# Reading an Antibody Interface: Replacements Against an Actinomycete SH3 Domain-Containing Protein

The target is an SH3 domain-containing protein from Actinomycetes, and the sequence shown may be only one domain of it. SH3 domains are small folds built mostly from β-strands.

Target sequence: MTMTSGVSANMRSGSSTGCAVAGWADNRDGLEYWCYTNSENGTWTYLSNIHDKTIGWVKDTLLPNGGSYKWCGF

The site combines a strand region, including target residues L31 to Y36 with N38, T43, Y46 and W57, with a loop running from N65 to F74. It is rich in aromatic residues: Y33, W34, Y36, Y46, W57, Y69, W71 and F74. Charge is sparser, with target E32 and D60 negative and target K70 positive. A partner therefore meets broad nonpolar surfaces, a few charges and exposed backbone.

The binder is an antibody Fv, with one heavy and one light variable domain. Its residues are numbered sequentially along each chain, not by an antibody scheme.

Starting heavy and light sequences: VH: QVQLVQSGAEVKETGESLNISCKVSGNSFTNSYISWVRQMPGNGLEWMGRIFPGLSKTNYRPSFQGHVTISADKSTSTAYLQWRSLKASDTAMYYCAREIPQTTSGGGQPEYDVIWGQGTMVTVSS VL: EIVMTQSPLTLPVTPGAPASISCRSSQSLLSSNGRNLLDWYLQKPGQSPQLLIYLASNRASGVPDRFSGSGSGTDFTLKISRVEAEDVGVYYCMQDLMTQDFGQGTRLEIK

A model of the two together, with the target as the first chain:
């Protein structure tokens, strides 16, 4: 299920659901996708929330258009 | 608007060092790749390498590894392409290019673009 | 390194006629997150390159809808439905999977 306006996803300290939640992402406030990485549970995007400047990882399946298309190089 | 302004044209001799720059104006320097692209006279585009300033990640095309250095200064929002010792075959136009990060603002699909600098002509004579 | 092969290398076109440029890669451009990482650029005479198409089929901002991209995997096509004089220049495909590699370029000319 991808996020929609008013629906948010957890932003995490690492590219895994086992990593701590550091905030949450909402596409209404704007997200900037930095890059993605591969994890055991699929691809994850490193991104910032433009509104509050928080930064973290979100699983690509939760993101509009499936997250960043730019590989982080790791 | 994001703009990339490159340093001016250079006329050098083989064996000299050179550092050319690419200043990014705007508020998104650290969160995307900045690439350097060479265009030799009368030829096509050739990717040389890139840097992701916010992750300190640099990648090179193998043929340029060890010949050039790509770096960035986050405090001035400037990327650099450096040679320790120029060769005559380094005569070319050099472009920097920066991806505009995908964003979801505006309630639509994420937007994407790539902005290019104006180019820096480097002429190396023996 | 991925070898990018464009065809034709020179494309003379009558104004108003359609044009088609082919790009083939030596390996699949489908990323681990399911995208075809193939972009198209135009370099007009005396100018820096400009993005036309990203992710094989998406037009960049400000690009006229007479430009379209298609393809997947290793075979990609750029089409111009009605060529205009301002479209002259060199067209490059570029793969962006892990590094970047450009095709040789296709020079579009008005004949």
């Amino acid at each position: 299920m991808t996020m929609t306006s008013g629906v948010s996803a957890n932003m995490r300290s690492g590219s895994s659901t086992g990593c701590a939640v550091a905030g949450w992402a909402d596409n209404r406030d704007g997200l900037e996708y930095w890059c993605y990485t591969n994890s055991e549970n699929g691809t994850w995007t490193y991104l910032s929330n433009i509104h509050d400047k928080t930064i973290g990882w979100v699983k690509d399946t939760l993101l509009p258009n499936g997250g960043s298309y730019k590989w982080c190089g790791f | 608007q994001v703009q990339l302004v490159q340093s001016g044209a250079e006329v050098k001799e083989t064996g000299e060092s050179l550092n050319i720059s690419c200043k990014v104006s705007g508020n998104s320097f650290t969160n995307s790749y900045i690439s350097w692209v060479r265009q030799m006279p009368g030829n096509g585009l050739e990717w040389m390498g890139r840097i992701f300033p916010g992750l300190s990640k640099t990648n090179y095309r193998p043929s340029f590894q060890g010949h050039v250095t790509i770096s960035a200064d986050k405090s001035t929002s400037t990327a650099y392409l450096q040679w320790r010792s120029l060769k005559a075959s380094d005569t070319a136009m050099y472009y920097c290019a920066r991806e505009i990060p995908q964003t979801t603002s505006g309630g639509g699909q994420p937007e994407y673009d790539v902005i290019w600098g104006q180019g820096t002509m480097v002429t190396v004579s023996s | 390194e991925i070898v990018m092969t464009q065809s034709p290398l020179t494309l003379p076109v009558t104004p108003g006629a359609p044009a088609s440029i082919s790009c083939r890669s030596s390996q699949s451009l489908l990323s681990s997150n399911g995208r075809n990482l193939l972009d198209w650029y135009l370099q007009k005479p005396g100018q820096s390159p400009q993005l036309l198409i990203y992710l094989a089929s998406n037009r960049a901002s400000g690009v006229p809808d007479r430009f379209s991209g298609s393809g997947s995997g290793t075979d990609f096509t750029l089409k111009i439905s009605r060529v205009e004089a301002e479209d002259v220049g060199v067209y490059y495909c570029m793969q962006d999977l892990m590094t970047q590699d450009f095709g040789q370029g296709t020079r579009l000319e008005i004949k």

Structures and binding outcomes alike are computed here; nothing has been measured. Each trial alters the incumbent, the best design so far, and a variant takes its place only if it is predicted to bind better.

## Trial 1: T to G at heavy position 104, Q to P at light position 100

Should T become G at heavy position 104 and Q become P at light position 100, recognition of the target is predicted to deteriorate. The incumbent stays. Heavy T104, in CDR-H3, pairs backbone to backbone with target L31, adds a side-chain hydrogen bond to that residue's backbone, and packs against target Y33 and P64. Light Q100, in CDR-L3, only grazes target K70. Neither new residue is placed confidently. Glycine has no side chain to replace threonine's contacts, which may explain part of the loss.

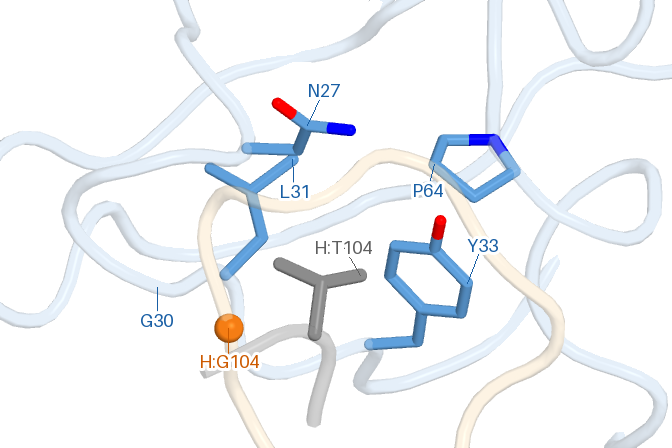
Heavy T104G laid onto the earlier design's pose, with the old side chain gray, the new one orange and target residues including L31, Y33 and P64 blue. Here and below, any dashes link polar atoms that lie close in one sampled model; the text follows the consensus of the predictions, so the two can differ.

## Trial 2: Y to F at heavy position 33, K to V at heavy position 57

Carrying F for Y at heavy position 33 and V for K at heavy position 57, the binder is probably stronger than the incumbent, and it becomes the new one. In CDR-H1, heavy Y33 hydrogen-bonds to the backbone of target W71; heavy F33 instead packs on target W71 and C72. In CDR-H2, heavy K57 gives up a hydrogen bond to the backbone of target G73, while heavy V57 packs on target G73 and F74. Heavy R50 and N59 now bond to the backbones of target W71 and G73, respectively. Less polar side chains probably suit this nonpolar patch, though the two replacements are not separated.

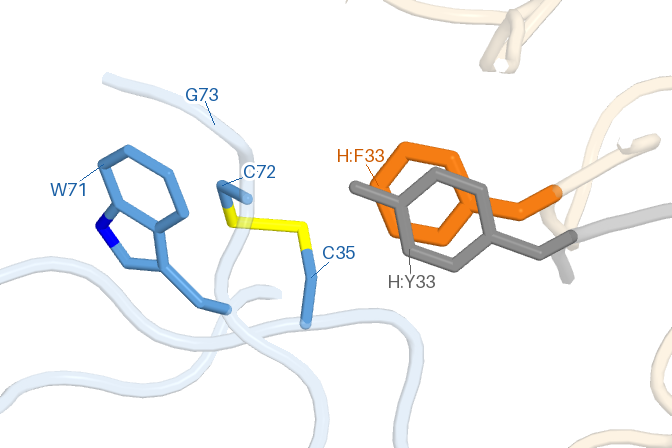
Heavy Y33F beside target residues C35, W71, C72 and G73.

## Trial 3: F to I at heavy position 33, R to P at heavy position 50

Regarding the target, the variant with I for F at heavy position 33 and P for R at heavy position 50 is predicted to be a far worse binder than the incumbent, which is kept. Heavy F33 packs on target W71 and C72. Heavy R50, in CDR-H2, hydrogen-bonds to the backbone of target W71 despite lying near the like-charged target K70. Neither replacement has a reliable modelled position. Isoleucine lacks phenylalanine's ring, and proline lacks arginine's hydrogen-bonding group; either loss could contribute.

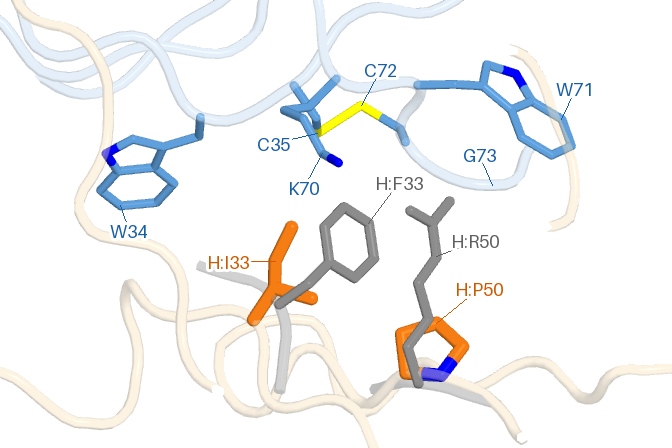
Heavy F33I and R50P laid onto the earlier design's pose, near target residues W34, K70, W71 and G73.

## Trial 4: Q to F at heavy position 102, G to Y at heavy position 106

The model says that F for Q at heavy position 102, with Y for G at heavy position 106, weakens the interface with the target. The incumbent is unchanged. Both positions lie in CDR-H3. Heavy F102 keeps the backbone pairing with target Y33 and the packing on target Y69, but loses glutamine's side-chain hydrogen bond to the backbone of Y69 and its packing on Y33. Heavy Y106 makes only slight contact with target R28. Elsewhere, heavy N31 loses its hydrogen bond to target E32. A nonpolar phenylalanine side chain cannot replace glutamine's hydrogen bond, a likely part of the cost.

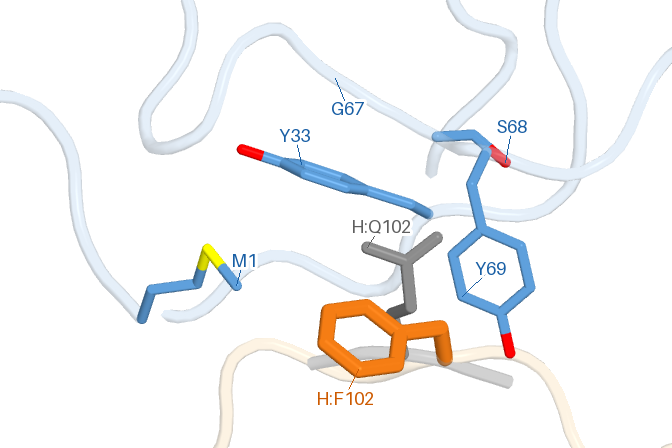
Heavy Q102F with target residues Y33, G67, S68 and Y69.

## Trial 5: N to G at heavy position 31, L to P at light position 55

The predicted status of N to G at heavy position 31 with L to P at light position 55 is improved affinity over the incumbent, so the pair is carried forward. In CDR-H1, heavy N31 hydrogen-bonds to target E32 and packs on target W34; heavy G31 retains only a faint touch on W34. Its neighbors cover the gap: heavy S28 bonds to E32 and heavy T30 packs on W34. In CDR-L2, light P55 packs on target Y69 just as light L55 did. These contacts show compensation, but not clearly why the pair should be better.

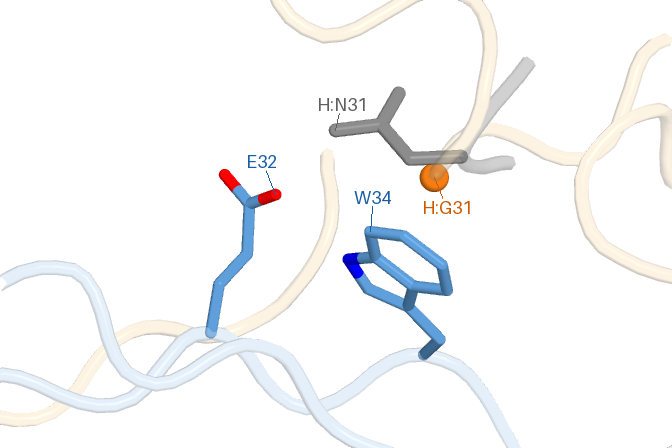
Heavy N31G facing target residues E32 and W34.

## Trial 6: Y to Q at heavy position 112

Should Y become Q at heavy position 112, recognition of the target is predicted to improve, and this variant becomes the incumbent. The residue sits in CDR-H3 at the edge of the contact: heavy Y112 brushes target K70, and heavy Q112 brushes target Y69. Heavy F52 gains packing on target Y46, but several light-chain contacts disappear, including the bond from light S32 to target N38. The replacement acts alone here, so the predicted gain belongs to it, yet the contacts do not explain it.

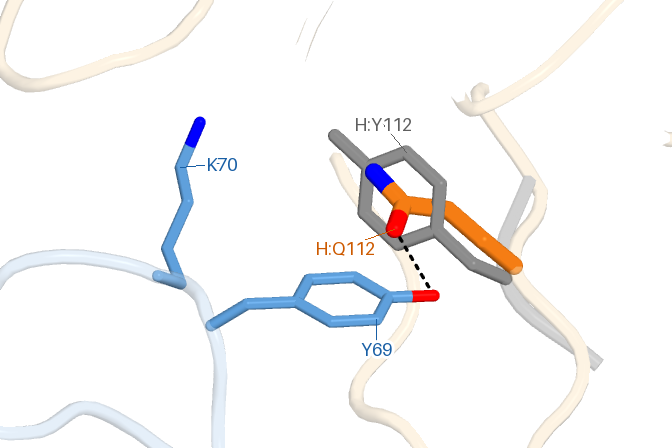
Heavy Y112Q near target residues Y69 and K70.

## Trial 7: G to E at heavy position 31, E to D at heavy position 99

Carrying E for G at heavy position 31 and D for E at heavy position 99, the binder is probably weaker than the incumbent, which stays in place. Heavy E31 packs on target W34 but brings a negative charge close to negative target E32. In CDR-H3, heavy D99 keeps the salt bridge to target K70 while losing glutamate's packing on it. Heavy T30, F33 and F52 also lose contacts with target W34, C35 and Y46, respectively. Repulsion between like charges at E32 is a plausible contributor.

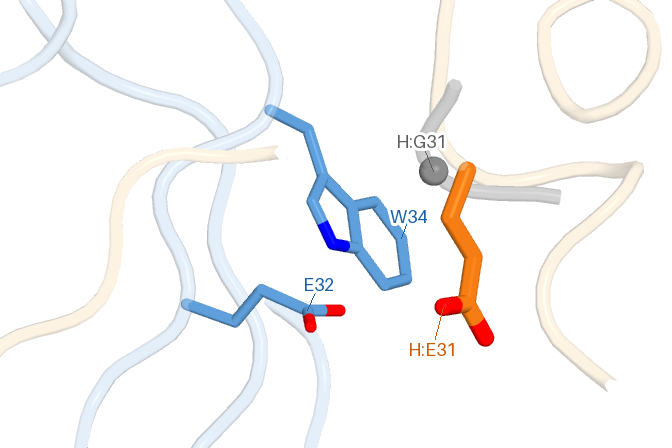
Heavy G31E with target residues E32 and W34.

## Trial 8: L to V at heavy position 55

Regarding the target, the variant with V for L at heavy position 55 is predicted to be a far worse binder than the incumbent, and it is set aside. Heavy L55, in CDR-H2, packs on target Y46, W57 and F74. Heavy V55 still meets Y46 and F74 but no longer W57. Heavy T30 and F52 lose their packing on target W34 and Y46, and heavy N59 loses its bond to the backbone of target G73. Valine is smaller than leucine, so it probably fills this aromatic pocket less well.

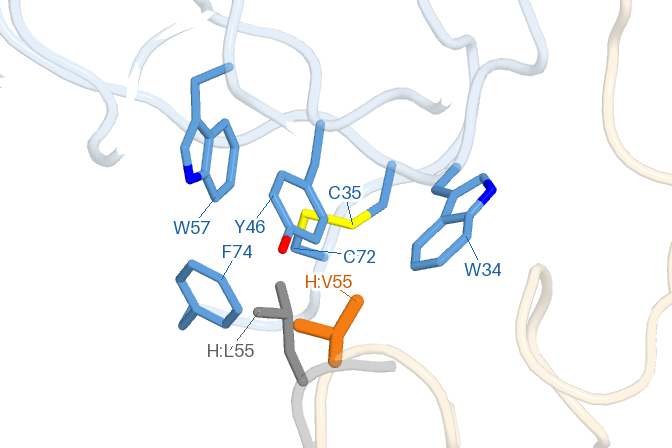
Heavy L55V among target residues Y46, W57, C72 and F74.

## Trial 9: F to Y at heavy position 33, V to R at heavy position 57

The model says that Y for F at heavy position 33, together with R for V at heavy position 57, greatly weakens the interface with the target. The incumbent remains. Heavy F33 packs on target C35, K70 and C72; heavy Y33 trades this for hydrogen bonds to the backbones of target W71, C72 and G73. Heavy R57 keeps packing on target F74 but loses G73. Light S32 regains its bond to target N38, yet heavy L55 loses target W57. The added polarity and charge may suit this patch poorly, despite the extra hydrogen bonds.

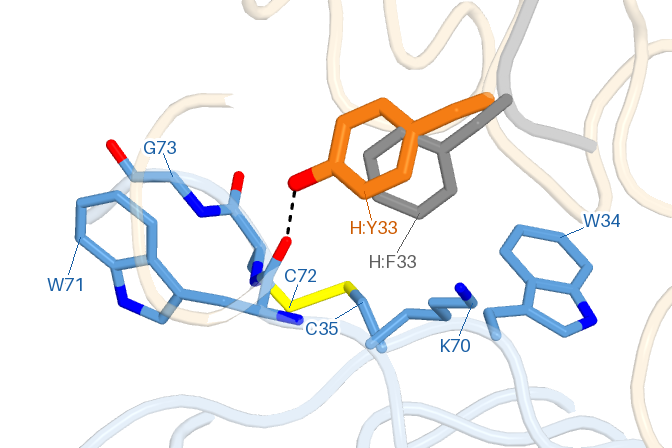
Heavy F33Y near target residues C35, W71, C72 and G73.

## Trial 10: R to M at heavy position 50, T to R at heavy position 104

The predicted status of R to M at heavy position 50 with T to R at heavy position 104 is greatly diminished affinity versus the incumbent, so neither is adopted. Heavy M50 hardly meets target C72 and loses arginine's bond to the backbone of target W71. Heavy R104 packs on target Y69 but gives up the backbone pairing with target L31 and the contacts with Y33 and P64. The whole binding pose shifts. Arginine is much larger than threonine and charged, so it may not fit threonine's place.

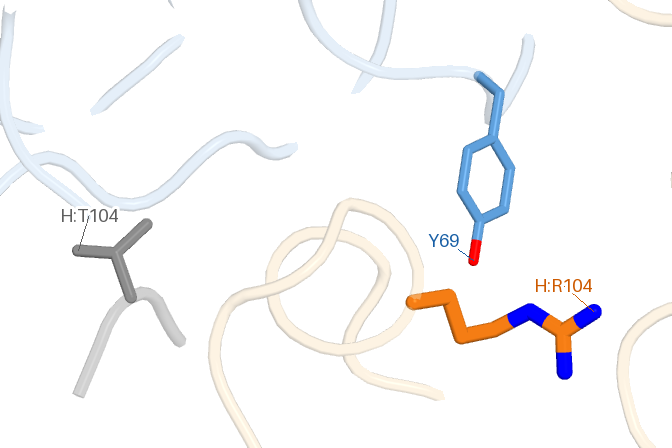
Heavy T104R near target Y69, with the old binder laid onto the new pose.

## Trial 11: R to W at heavy position 50, I to S at heavy position 100

Should R become W at heavy position 50 and I become S at heavy position 100, recognition of the target is predicted to improve, making this the incumbent. Heavy W50 packs on target K70 and G73, replacing an arginine that bonded to the backbone of target W71 while sitting near like-charged K70. Position 100, in CDR-H3, has no steady target contact before or after. Heavy P110 gains a backbone hydrogen bond to target Y69, while heavy N59 loses its bond to the backbone of target G73. Removing the like charge and adding a broad aromatic surface may help, though the pair is untested separately.

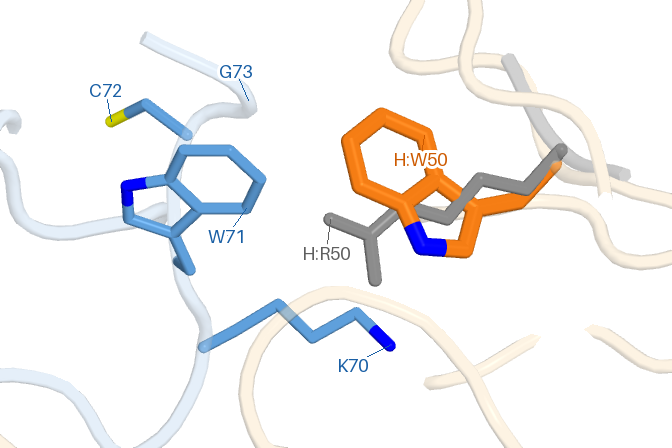
Heavy R50W with target residues K70, W71, C72 and G73.

## Trial 12: L to I at heavy position 55, E to S at heavy position 99

Carrying I for L at heavy position 55 and S for E at heavy position 99, the binder is probably weaker than the incumbent, which is retained. Heavy I55 holds target Y46 and F74 but loses W57. Heavy S99 merely skims target K70, where glutamate formed a salt bridge. Heavy Q102 gains contacts with target Y33, G67 and S68, while heavy W50 loses its packing on K70. Serine has no charge with which to answer K70, a likely part of the penalty.

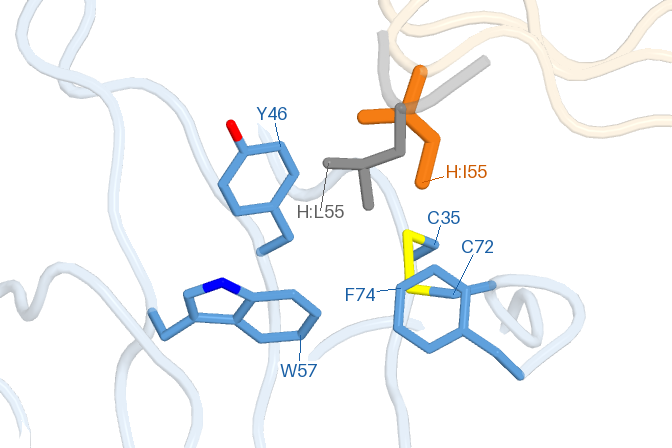
Heavy L55I beside target residues Y46, W57 and F74.

## Trial 13: N to S at heavy position 59, R to S at light position 35

Regarding the target, the variant with S for N at heavy position 59 and S for R at light position 35 is predicted to be a worse binder than the incumbent, so the earlier design stands. Heavy position 59, in CDR-H2, moves from a marginal touch on target W71 to one on G73. In CDR-L1, light R35 hydrogen-bonds to the backbones of target N65 and G67 and packs on Y69; light S35 keeps only the packing. Heavy P110 also loses its contacts with Y69. Serine is probably too short to replace arginine's bonds.

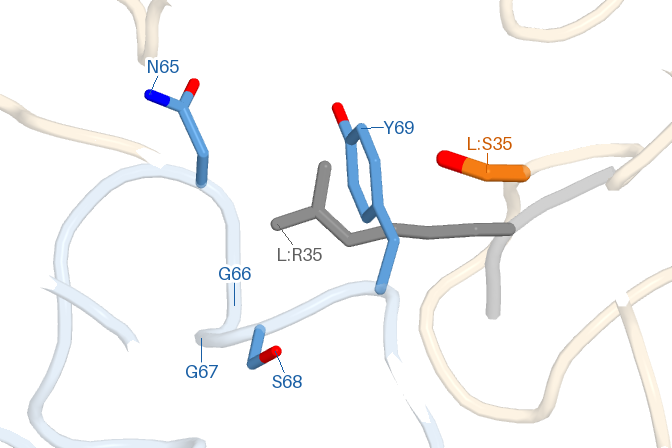
Light R35S with target residues N65, G67 and Y69.

## Trial 14: V to G at heavy position 57, R to K at light position 35

The model says that G for V at heavy position 57, alongside K for R at light position 35, weakens the interface with the target. Neither is carried forward. Heavy V57 packs on target G73 and F74, whereas heavy G57 has no steady contact. Light K35 packs on target Y69 but loses arginine's bonds to the backbones of target N65 and G67. Heavy W50 also loses target K70. Glycine offers no side chain for packing, and lysine's positive charge alone does not preserve arginine's bonds in the model.

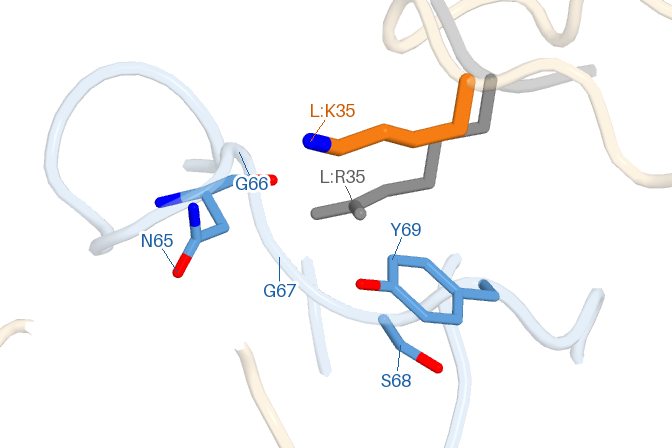
Light R35K near target residues N65, G67 and Y69.

## Trial 15: F to V at heavy position 52, Y to I at light position 54

The predicted status of F to V at heavy position 52 with Y to I at light position 54 is diminished affinity versus the incumbent, which holds its place. Heavy F52, in CDR-H2, packs on target W34, C35 and Y46; heavy V52 has no steady contact. Light Y54, a framework residue, packs on target Y69, but light I54 scarcely reaches it. Heavy L55 gains target W34 while losing W57 and F74. Both replacements remove an aromatic ring from an aromatic neighborhood, which probably matters.

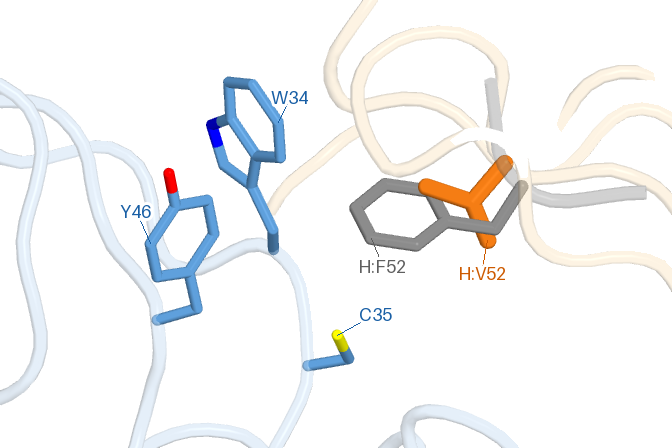
Heavy F52V facing target residues W34, C35 and Y46.

## Trial 16: P to D at heavy position 101, L to N at light position 37

Should P become D at heavy position 101 and L become N at light position 37, recognition of the target is predicted to deteriorate sharply. The incumbent is untouched. Heavy P101, in CDR-H3, packs on target E32 and W34. Heavy D101 instead packs on target Y33 and hydrogen-bonds to S68 and the backbone of Y69. Light L37, in CDR-L1, packs on Y69, while light N37 finds no steady partner. The pose shifts, and heavy Q102 loses its backbone pairing with Y33. Aspartate's negative charge may be unwelcome where proline packed beside E32.

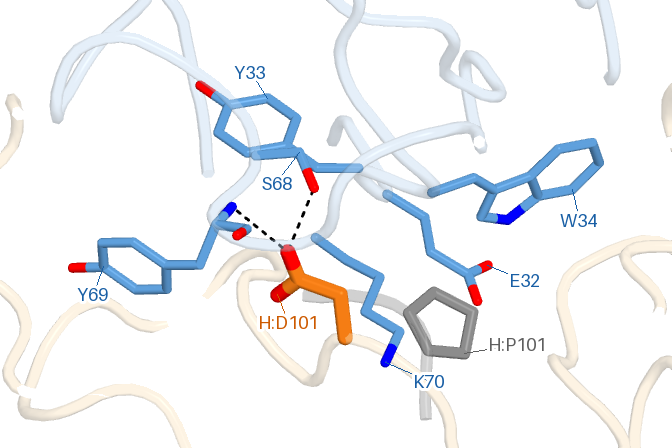
Heavy P101D with target residues E32, W34, S68 and Y69.

## Trial 17: N to D at heavy position 59, G to N at heavy position 106

Carrying D for N at heavy position 59 and N for G at heavy position 106, the binder is probably weaker than the incumbent, and the change is dropped. Heavy position 59 has only a glancing contact either way, with target W71 before and G73 after. Heavy G106 barely meets target N27, and heavy N106 meets nothing steadily. Heavy W50 and V57 both lose their packing on G73. The direct contacts are too slight to explain the result.

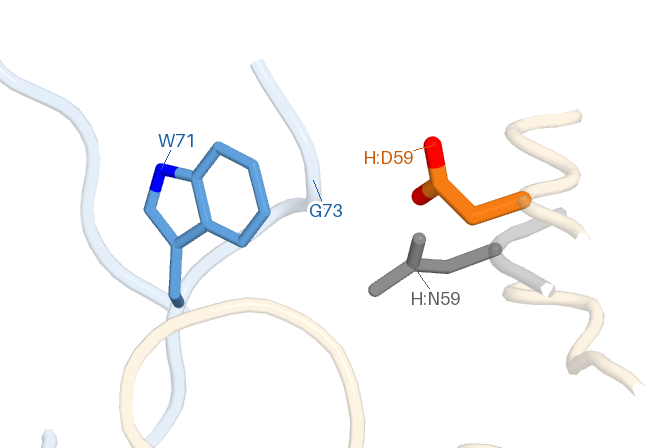
Heavy N59D near target residues W71 and G73.

## Trial 18: F to I at heavy position 52, Y to N at light position 54

Regarding the target, the variant with I for F at heavy position 52 and N for Y at light position 54 is predicted to be a far worse binder than the incumbent, which is kept. Heavy I52 packs on target W34 but loses C35 and Y46. Light N54 loses the packing on target Y69 altogether. The pose shifts, and heavy S28 loses its bond to target E32. As with valine and isoleucine in the earlier trial of these positions, the missing aromatic rings are a plausible cause, but their shares cannot be divided.

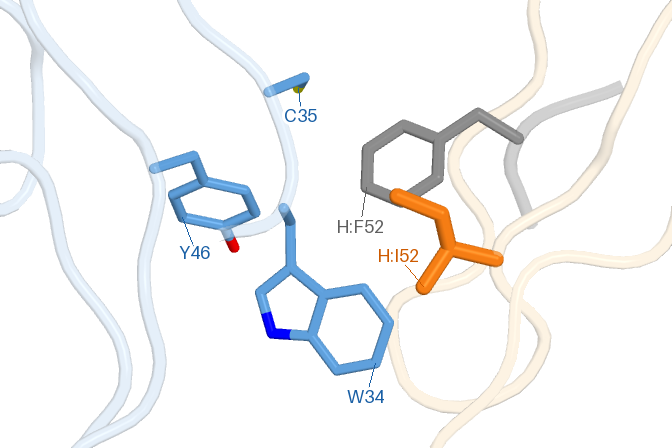
Heavy F52I with target residues W34, C35 and Y46.

## The final design

The overall best is the variant from Trial 11. Relative to the start, it carries heavy G31, F33, W50, V57, S100 and Q112, plus light P55. It is predicted to bind far better than the starting design, with moderate confidence in its modelled interface. Whether it really binds is unknown.

Final heavy and light sequences: VH: QVQLVQSGAEVKETGESLNISCKVSGNSFTGSFISWVRQMPGNGLEWMGWIFPGLSVTNYRPSFQGHVTISADKSTSTAYLQWRSLKASDTAMYYCARESPQTTSGGGQPEQDVIWGQGTMVTVSS VL: EIVMTQSPLTLPVTPGAPASISCRSSQSLLSSNGRNLLDWYLQKPGQSPQLLIYPASNRASGVPDRFSGSGSGTDFTLKISRVEAEDVGVYYCMQDLMTQDFGQGTRLEIK

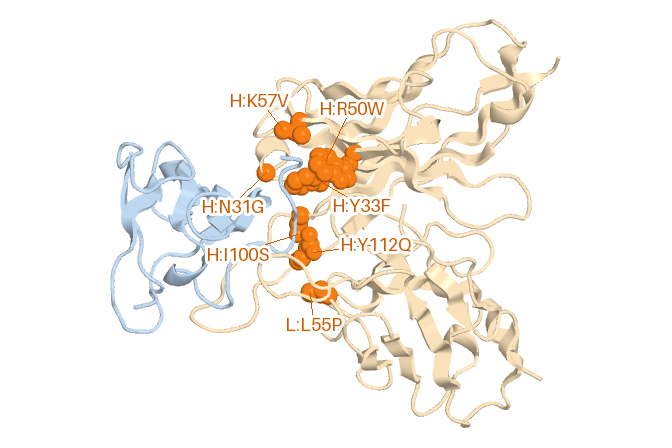
The whole final complex, with the target pale blue, the binder pale orange and the side chains that differ from the start shown as orange spheres.

## What this target wants from a binder

The predictions favor a nonpolar, well-filled heavy-chain surface. Heavy position 55 offers the clearest lesson: leucine reaches target Y46, W57 and F74, and valine alone is predicted to cost a great deal. Isoleucine also fares worse, though alongside another replacement. Phenylalanine is favored at heavy positions 33 and 52, valine at 57 and tryptophan at 50, but every test of these four involved a second change.

Around that surface, specific polar contacts appear useful. An acidic residue at heavy position 99 can answer target K70, with glutamate favored over the aspartate and serine variants tried. Light D96 also forms a salt bridge with K70, but was never varied. Heavy Q102 and T104 join backbone pairing to side-chain hydrogen bonds, and light R35 bonds to the target's loop backbone; their replacements all fare worse, always in company. Light Y54 and L37 supply packing on target Y69, with the same caveat.

The predictions advise against an acidic side chain at heavy position 31 near target E32, and against aspartate for proline at heavy position 101. They also warn against shrinking the side chains that fill the aromatic patch. Contact counting has limits, however: glutamine at heavy position 112 is predicted to help on its own, without an evident reason in its contacts.